The target was the addiction module toxin RelE from Bacillota.

Target sequence: MKMMAGNKSIKNHYDAINQLKGNDNHALNWFDKAKEDYFNLDGDQITFVDKGLDRIKIFGMQAGEQLHGKLHNCRKLKNKKKGLRIIFKQGISSDDIDIIDIIVIGKRSDNEVYDEAEERLNKNL

Starting nanobody sequence (each chain numbered sequentially): EVQLVESGGGLVQAGGSLRLFCAASGFTGGFNLQAWLRQAPGKRREWVAMIFEGGSIGYADSVKDRFTISRDNAKNTVSLQMNSLKPEDTAIYFCAAEVDDRSLGTIFELHWGQGTQVTVSS

All structures and outcomes here were computed rather than measured, so every verdict on binding is a prediction drawn from a modelled interface.

Step 1 changed L to K at position 33, in the binder's CDR1. This yielded a binder predicted to grip the target less firmly than the starting design. L33 had rested against the aromatic ring of the target's F59, and with lysine there the complex had no reliable pose. A charged side chain is costly to bury against a nonpolar ring, which probably accounted for the loss. The starting design remained the incumbent, the best design so far and the base for the next change.

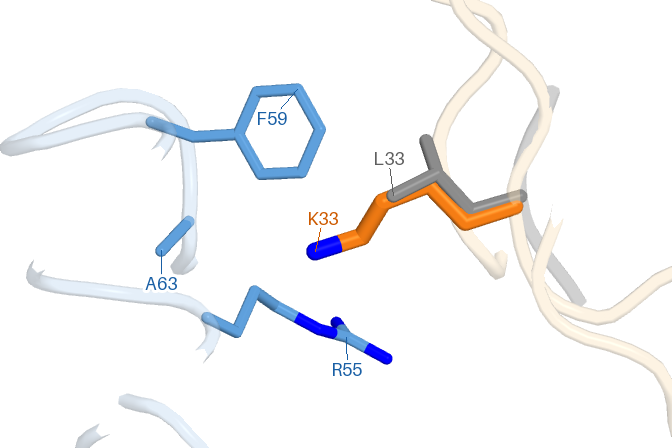
L to K at position 33, overlaid on the earlier design's pose, with the old side chain in gray, the new one in orange and target residues R55, F59 and A63 in blue. Throughout, dashed lines are the polar contacts of just the one model drawn; a bond that most other predictions lack is treated as absent in the text.

In step 2, L to R at position 110, in CDR3, was predicted to reduce affinity sharply compared with the incumbent. The binder's L110 had lain against the target's I58 and F59, a hydrophobic patch on a helix. The arginine variant could not be placed on the target with confidence. The likely reason was that this patch offered a charged guanidinium group nothing to replace the water it would have to shed. The change was dropped.

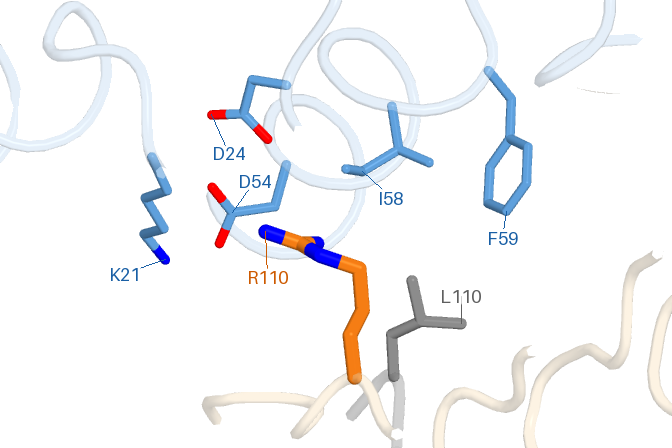
L to R at position 110, with target residues K21, D24, D54, I58 and F59.

Step 3 changed E to H at position 98, in CDR3, and was best thought of as a large downgrade to predicted binding. The binder's E98 had formed a salt bridge with the target's R55. With histidine, no dependable pose emerged. Histidine is mostly uncharged at neutral pH and cannot pair with arginine as a carboxylate does, so the result suggested that the negative charge mattered. E98 stayed.

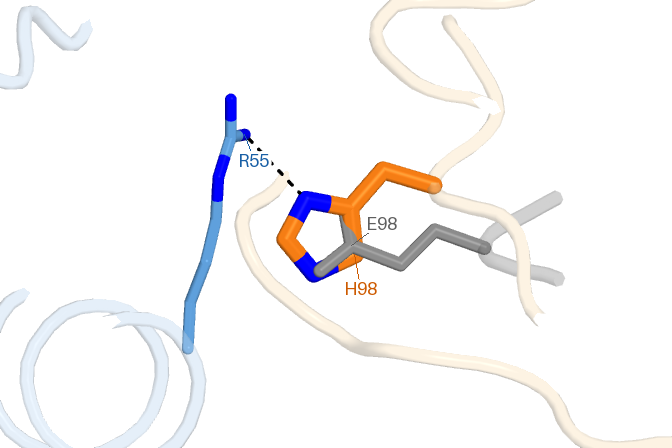
E to H at position 98, with the target's R55.

Step 4 combined F to Y at position 108 with L to V at position 110, both in CDR3. As far as modelled binding went, the pair was detrimental. In the incumbent, F108 only grazed the target's K51, while L110 covered the target's I58 and F59. The variant's placement was too uncertain to read contacts from. Valine may have been too short to fill leucine's space, or the tyrosine hydroxyl may have fitted poorly, but the effects could not be separated. Neither change was kept.

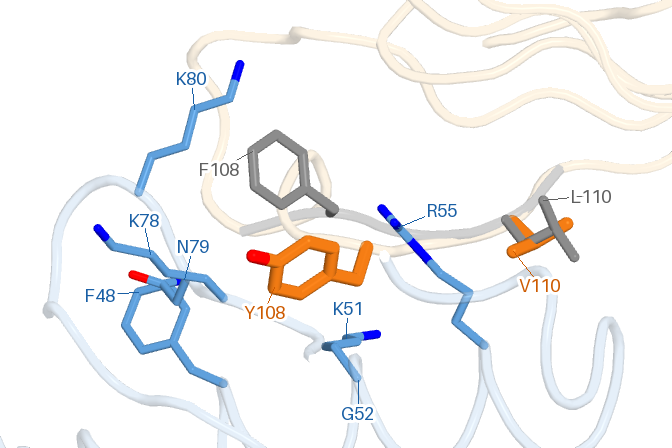
F to Y at position 108 and L to V at position 110, overlaid on the earlier design's pose, with target residues including F48, K51, R55 and K80.

Step 5 made G to S at position 30, in CDR1, and E to S at position 53, in CDR2. The resulting binder was expected to grip the target about as firmly as the incumbent. Position 30 had no lasting contact with the target as either glycine or serine. The binder's E53 had formed a salt bridge with the target's K80, and S53 put nothing in its place. That bridge therefore appeared dispensable, a reminder that charge pairs differ in their worth. With no gain, the incumbent stood.

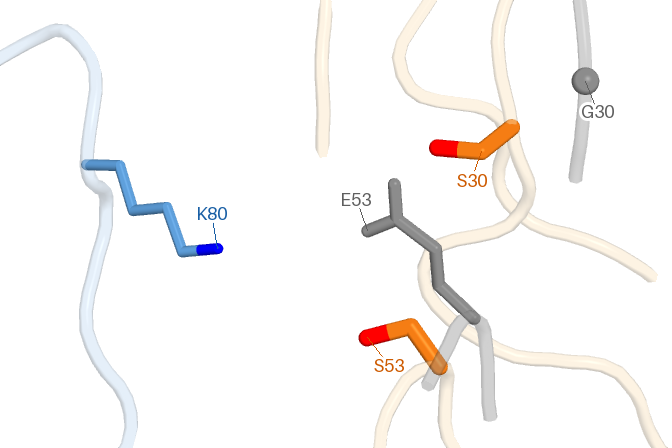
E to S at position 53 and G to S at position 30, with the target's K80.

In step 6, L to F at position 33 together with T to L at position 106, in CDR3, was predicted to reduce affinity greatly relative to the incumbent. The binder's L33 had sat against the target's F59, and T106 had just brushed the target's F48. No trustworthy pose was found afterwards. Both new side chains were hydrophobic but larger than the old ones, so crowding was a possible cause, though neither could be singled out. Both were discarded.

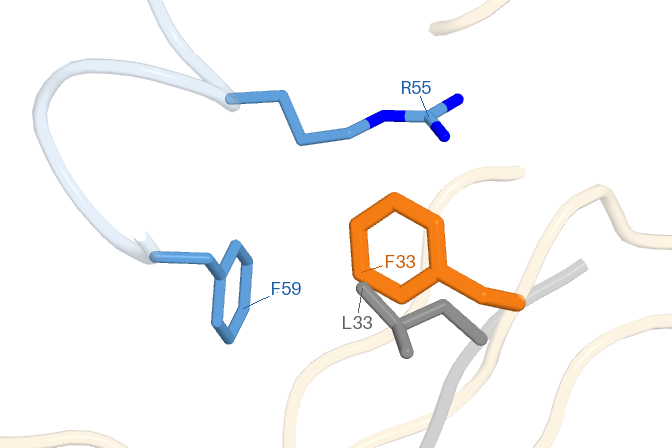
L to F at position 33, with target residues R55 and F59.

Step 7, E to W at position 98, amounted to a large downgrade to computed binding. The change removed the carboxylate that had paired with the target's R55, and the binder no longer settled into a clear pose. Tryptophan can stack against arginine, but here a bulky neutral ring seemed no better a substitute for the charge than histidine had been. The incumbent kept E98.

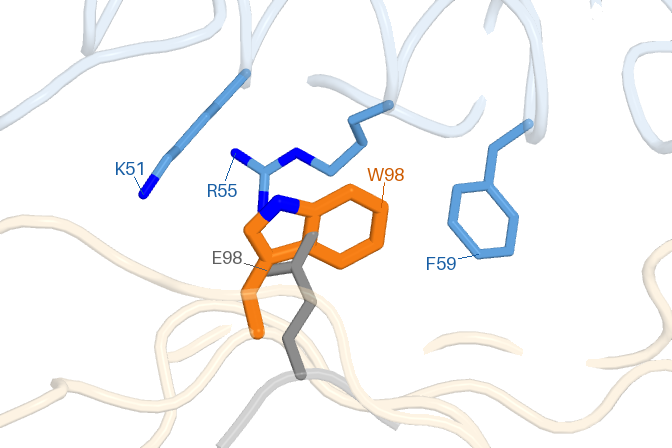
E to W at position 98, with target residues K51, R55 and F59.

Step 8 paired L to V at position 33 with E to D at position 109, in CDR3. For predicted binding to the target, this was strongly detrimental. The incumbent's L33 touched the target's F59 and its E109 formed a salt bridge with the target's K51, whereas the variant had no credible placement. Each change preserved the chemical class while shortening the side chain by a carbon. Reach may thus have mattered at one or both sites, and the incumbent was left as it was.

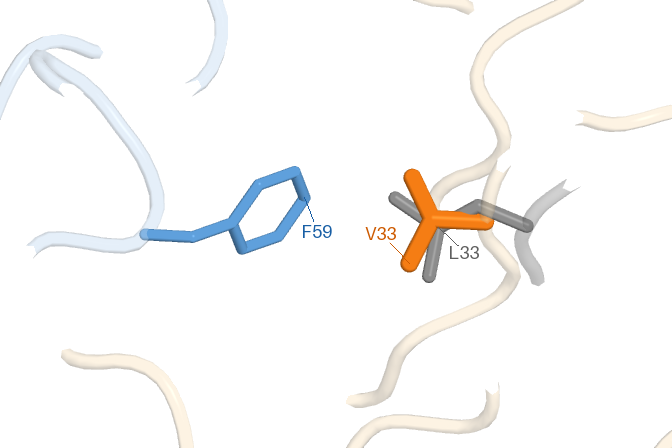
L to V at position 33, with the target's F59.

Step 9 changed L to H at position 33 and E to H at position 98, yielding a binder modelled to grip the target far less firmly than the incumbent. The old side chains had supplied nonpolar contact with the target's F59 and the salt bridge to its R55. The new ones could not be located reliably at the interface. Histidine at 98 had been enough for a large loss in step 3, so little could be learned about histidine at 33. Neither was carried forward.

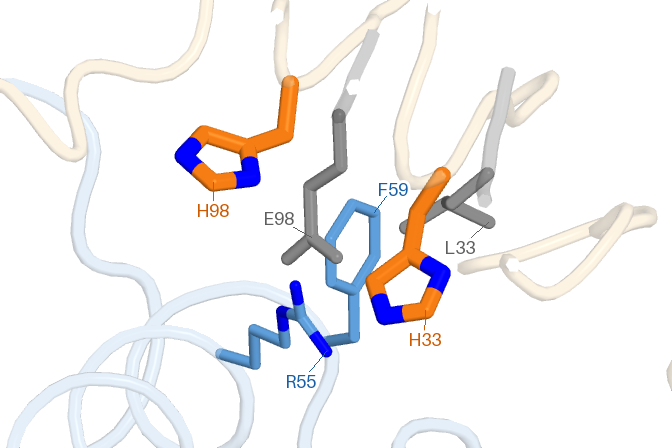
L to H at position 33 and E to H at position 98, with target residues R55 and F59.

In step 10, E to Y at position 98 with F to Y at position 108 was predicted to lower affinity steeply against the incumbent. The binder's E98 had paired with the target's R55, and F108 had only skimmed the target's K51. The variant's pose was unresolved. Loss of the acid at 98 was the simplest explanation, in line with histidine and tryptophan there, although tyrosine at 108 may have contributed. The pair was set aside.

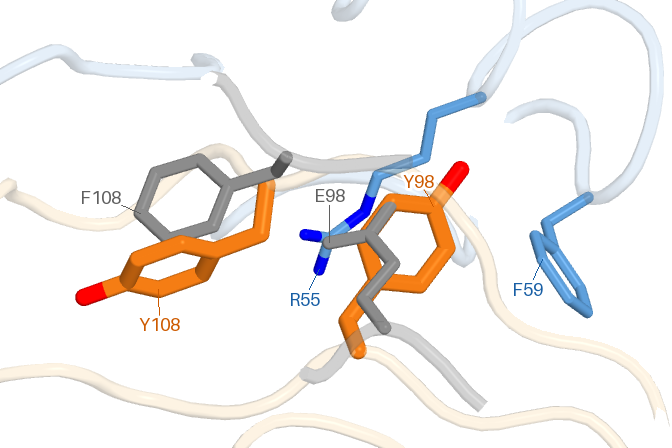
F to Y at position 108 and E to Y at position 98, with target residues R55 and F59.

Step 11 made F to G at position 108 and L to I at position 110, which together counted as a large upgrade to predicted binding. The direct contacts did not explain it. The binder's G108 grazed the target's K51 as phenylalanine had, and I110 only lightly touched the target's R55, I58 and F59, where leucine had sat snugly on I58 and F59. Elsewhere, the binder's I107 came to rest against the target's R55, and the bridge from E53 to the target's K80 disappeared.

Glycine removes bulk and permits backbone angles that other residues disfavor, so CDR3 may have settled differently against the helix. The branching of isoleucine could also have shaped the loop, and neither change could be credited alone. The variant, with both changes, became the incumbent.

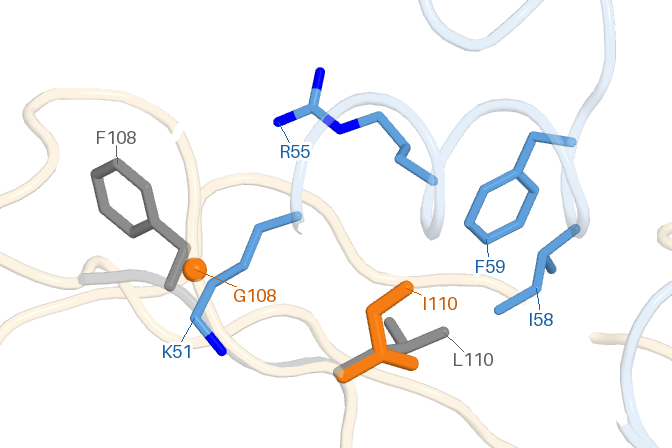
F to G at position 108 and L to I at position 110, with target residues K51, R55, I58 and F59.

Step 12 changed T to N at position 106. As far as computed binding went, this was beneficial compared with the new incumbent. The binder's T106 had made only glancing contact with the target's R55 and K78. N106 formed a backbone hydrogen bond with R55 and leaned against the target's K80, while the binder's I110 also closed onto R55. Asparagine's polar amide plausibly suited these basic surroundings, and losing threonine's branch near the backbone may have eased the loop's fit. N106 joined G108 and I110 in the incumbent.

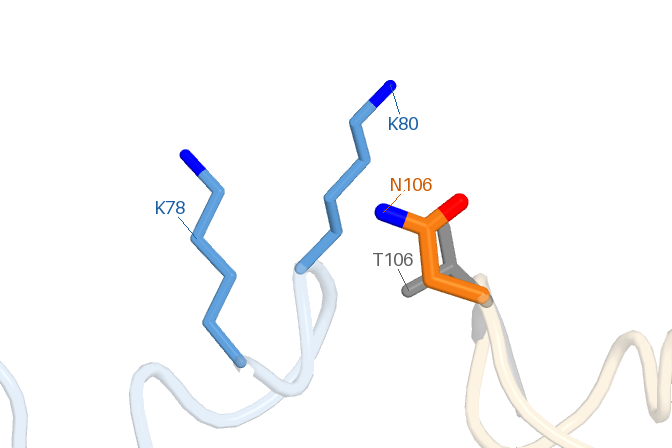
T to N at position 106, with target residues K78 and K80.

Step 13, I to P at position 107 in CDR3, gave a binder expected to hold the target less firmly than the incumbent. I107 had nestled among the target's F48, K51, G52, R55 and L77, whereas proline scarcely reached K51. The binder's L104 also lost its contact with the target's F48 and K51, and R102 lost its backbone hydrogen bond to the target's K81. A new hydrogen bond from N106 to the target's N79 did not compensate. Proline probably both underfilled the pocket and constrained the surrounding loop. I107 was retained.

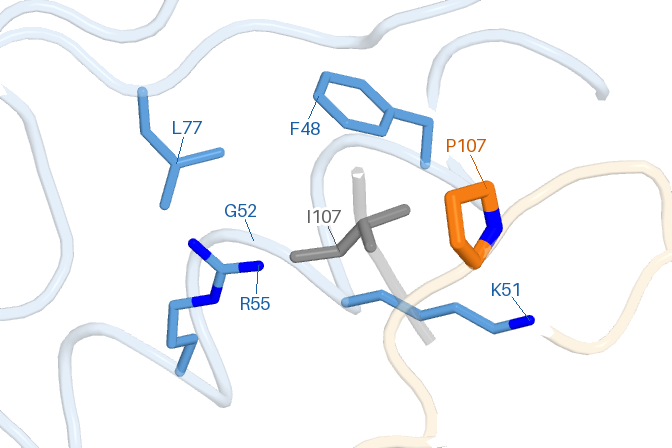
I to P at position 107, with target residues F48, K51, G52, R55 and L77.

In step 14, N to R at position 32, in CDR1, along with G to A at position 108, was predicted to reduce affinity greatly compared with the incumbent. The binder's N32 had lightly touched the target's R55, and G108 the target's K51. The variant had no convincing pose. Arginine may have been repelled by these positive residues, or alanine may have disturbed a loop shape that relied on glycine. The step could not distinguish the two, and both changes were dropped.

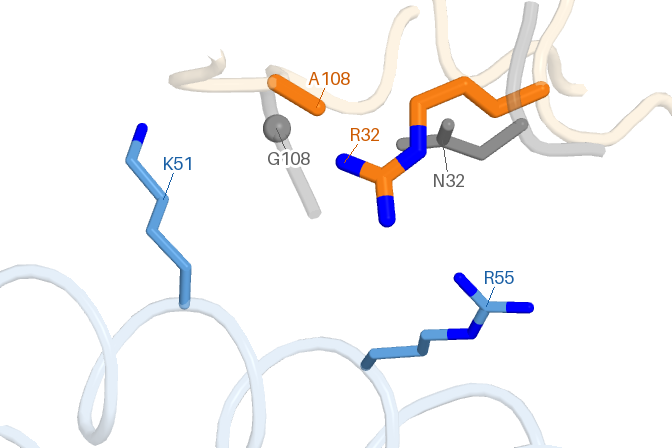
N to R at position 32 and G to A at position 108, with target residues K51 and R55.

Step 15 changed D to W at position 101, in CDR3, and was best read as a large downgrade to modelled binding. The binder's D101 had been in marginal contact with the target's K51, and tryptophan found no stable partner. The binder's N106 gained contact with the target's K81, but R102 lost its backbone hydrogen bond to that residue, and L104 came away from the target's F48 and K51. Aspartate may have helped indirectly, by supporting the loop's shape or offering negative charge near a basic surface. The incumbent kept D101.

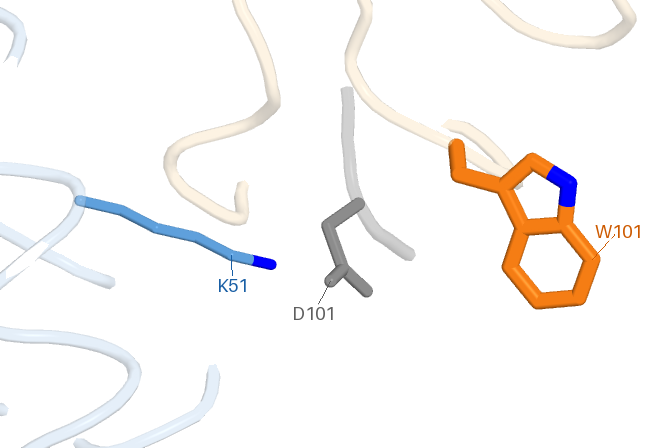
D to W at position 101, with the target's K51.

The best design overall was the incumbent from step 12, carrying T to N at position 106, F to G at position 108 and L to I at position 110. It was predicted to bind far better than the start, and its interface was modelled with confidence.

Final sequence: EVQLVESGGGLVQAGGSLRLFCAASGFTGGFNLQAWLRQAPGKRREWVAMIFEGGSIGYADSVKDRFTISRDNAKNTVSLQMNSLKPEDTAIYFCAAEVDDRSLGNIGEIHWGQGTQVTVSS

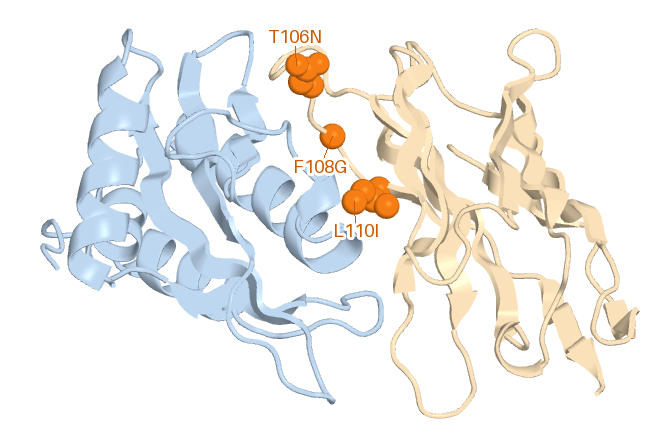
The whole final complex, with the target in pale blue, the binder in pale orange and the side chains that differ from the start as orange spheres.

The predictions favored a binder that covered the target's I58 and F59 with nonpolar side chains and met the nearby basic residues with acids. In the final model, the binder's L33, A35, L37, W47 and M50 surrounded F59, and its I110 and W112 lay against I58. Glutamate at binder position 98 paired with the target's R55, and every replacement tried there fared much worse. Glutamate at 109 paired with the target's K51, though its value was never tested alone. The framework's R44 met the target's N25 and I97, and its R45 hydrogen bonded to the target's N23, but no framework position was varied.

Along CDR3, the predictions favored asparagine at 106 beside the target's R55 and K80, a hydrophobic isoleucine at 107 filling the pocket lined by the target's F48 and L77, and glycine at 108 together with isoleucine at 110. They also favored keeping aspartate at 101, along with the contacts made by the binder's R102 and L104. The salt bridge from binder position 53 appeared optional. They disfavored positive charge at 33 or 110, rings in place of the acids at 98 or 101, and proline at 107. Even modest changes of size at 33, 108, 109 or 110 called for caution, although that evidence came only from paired changes.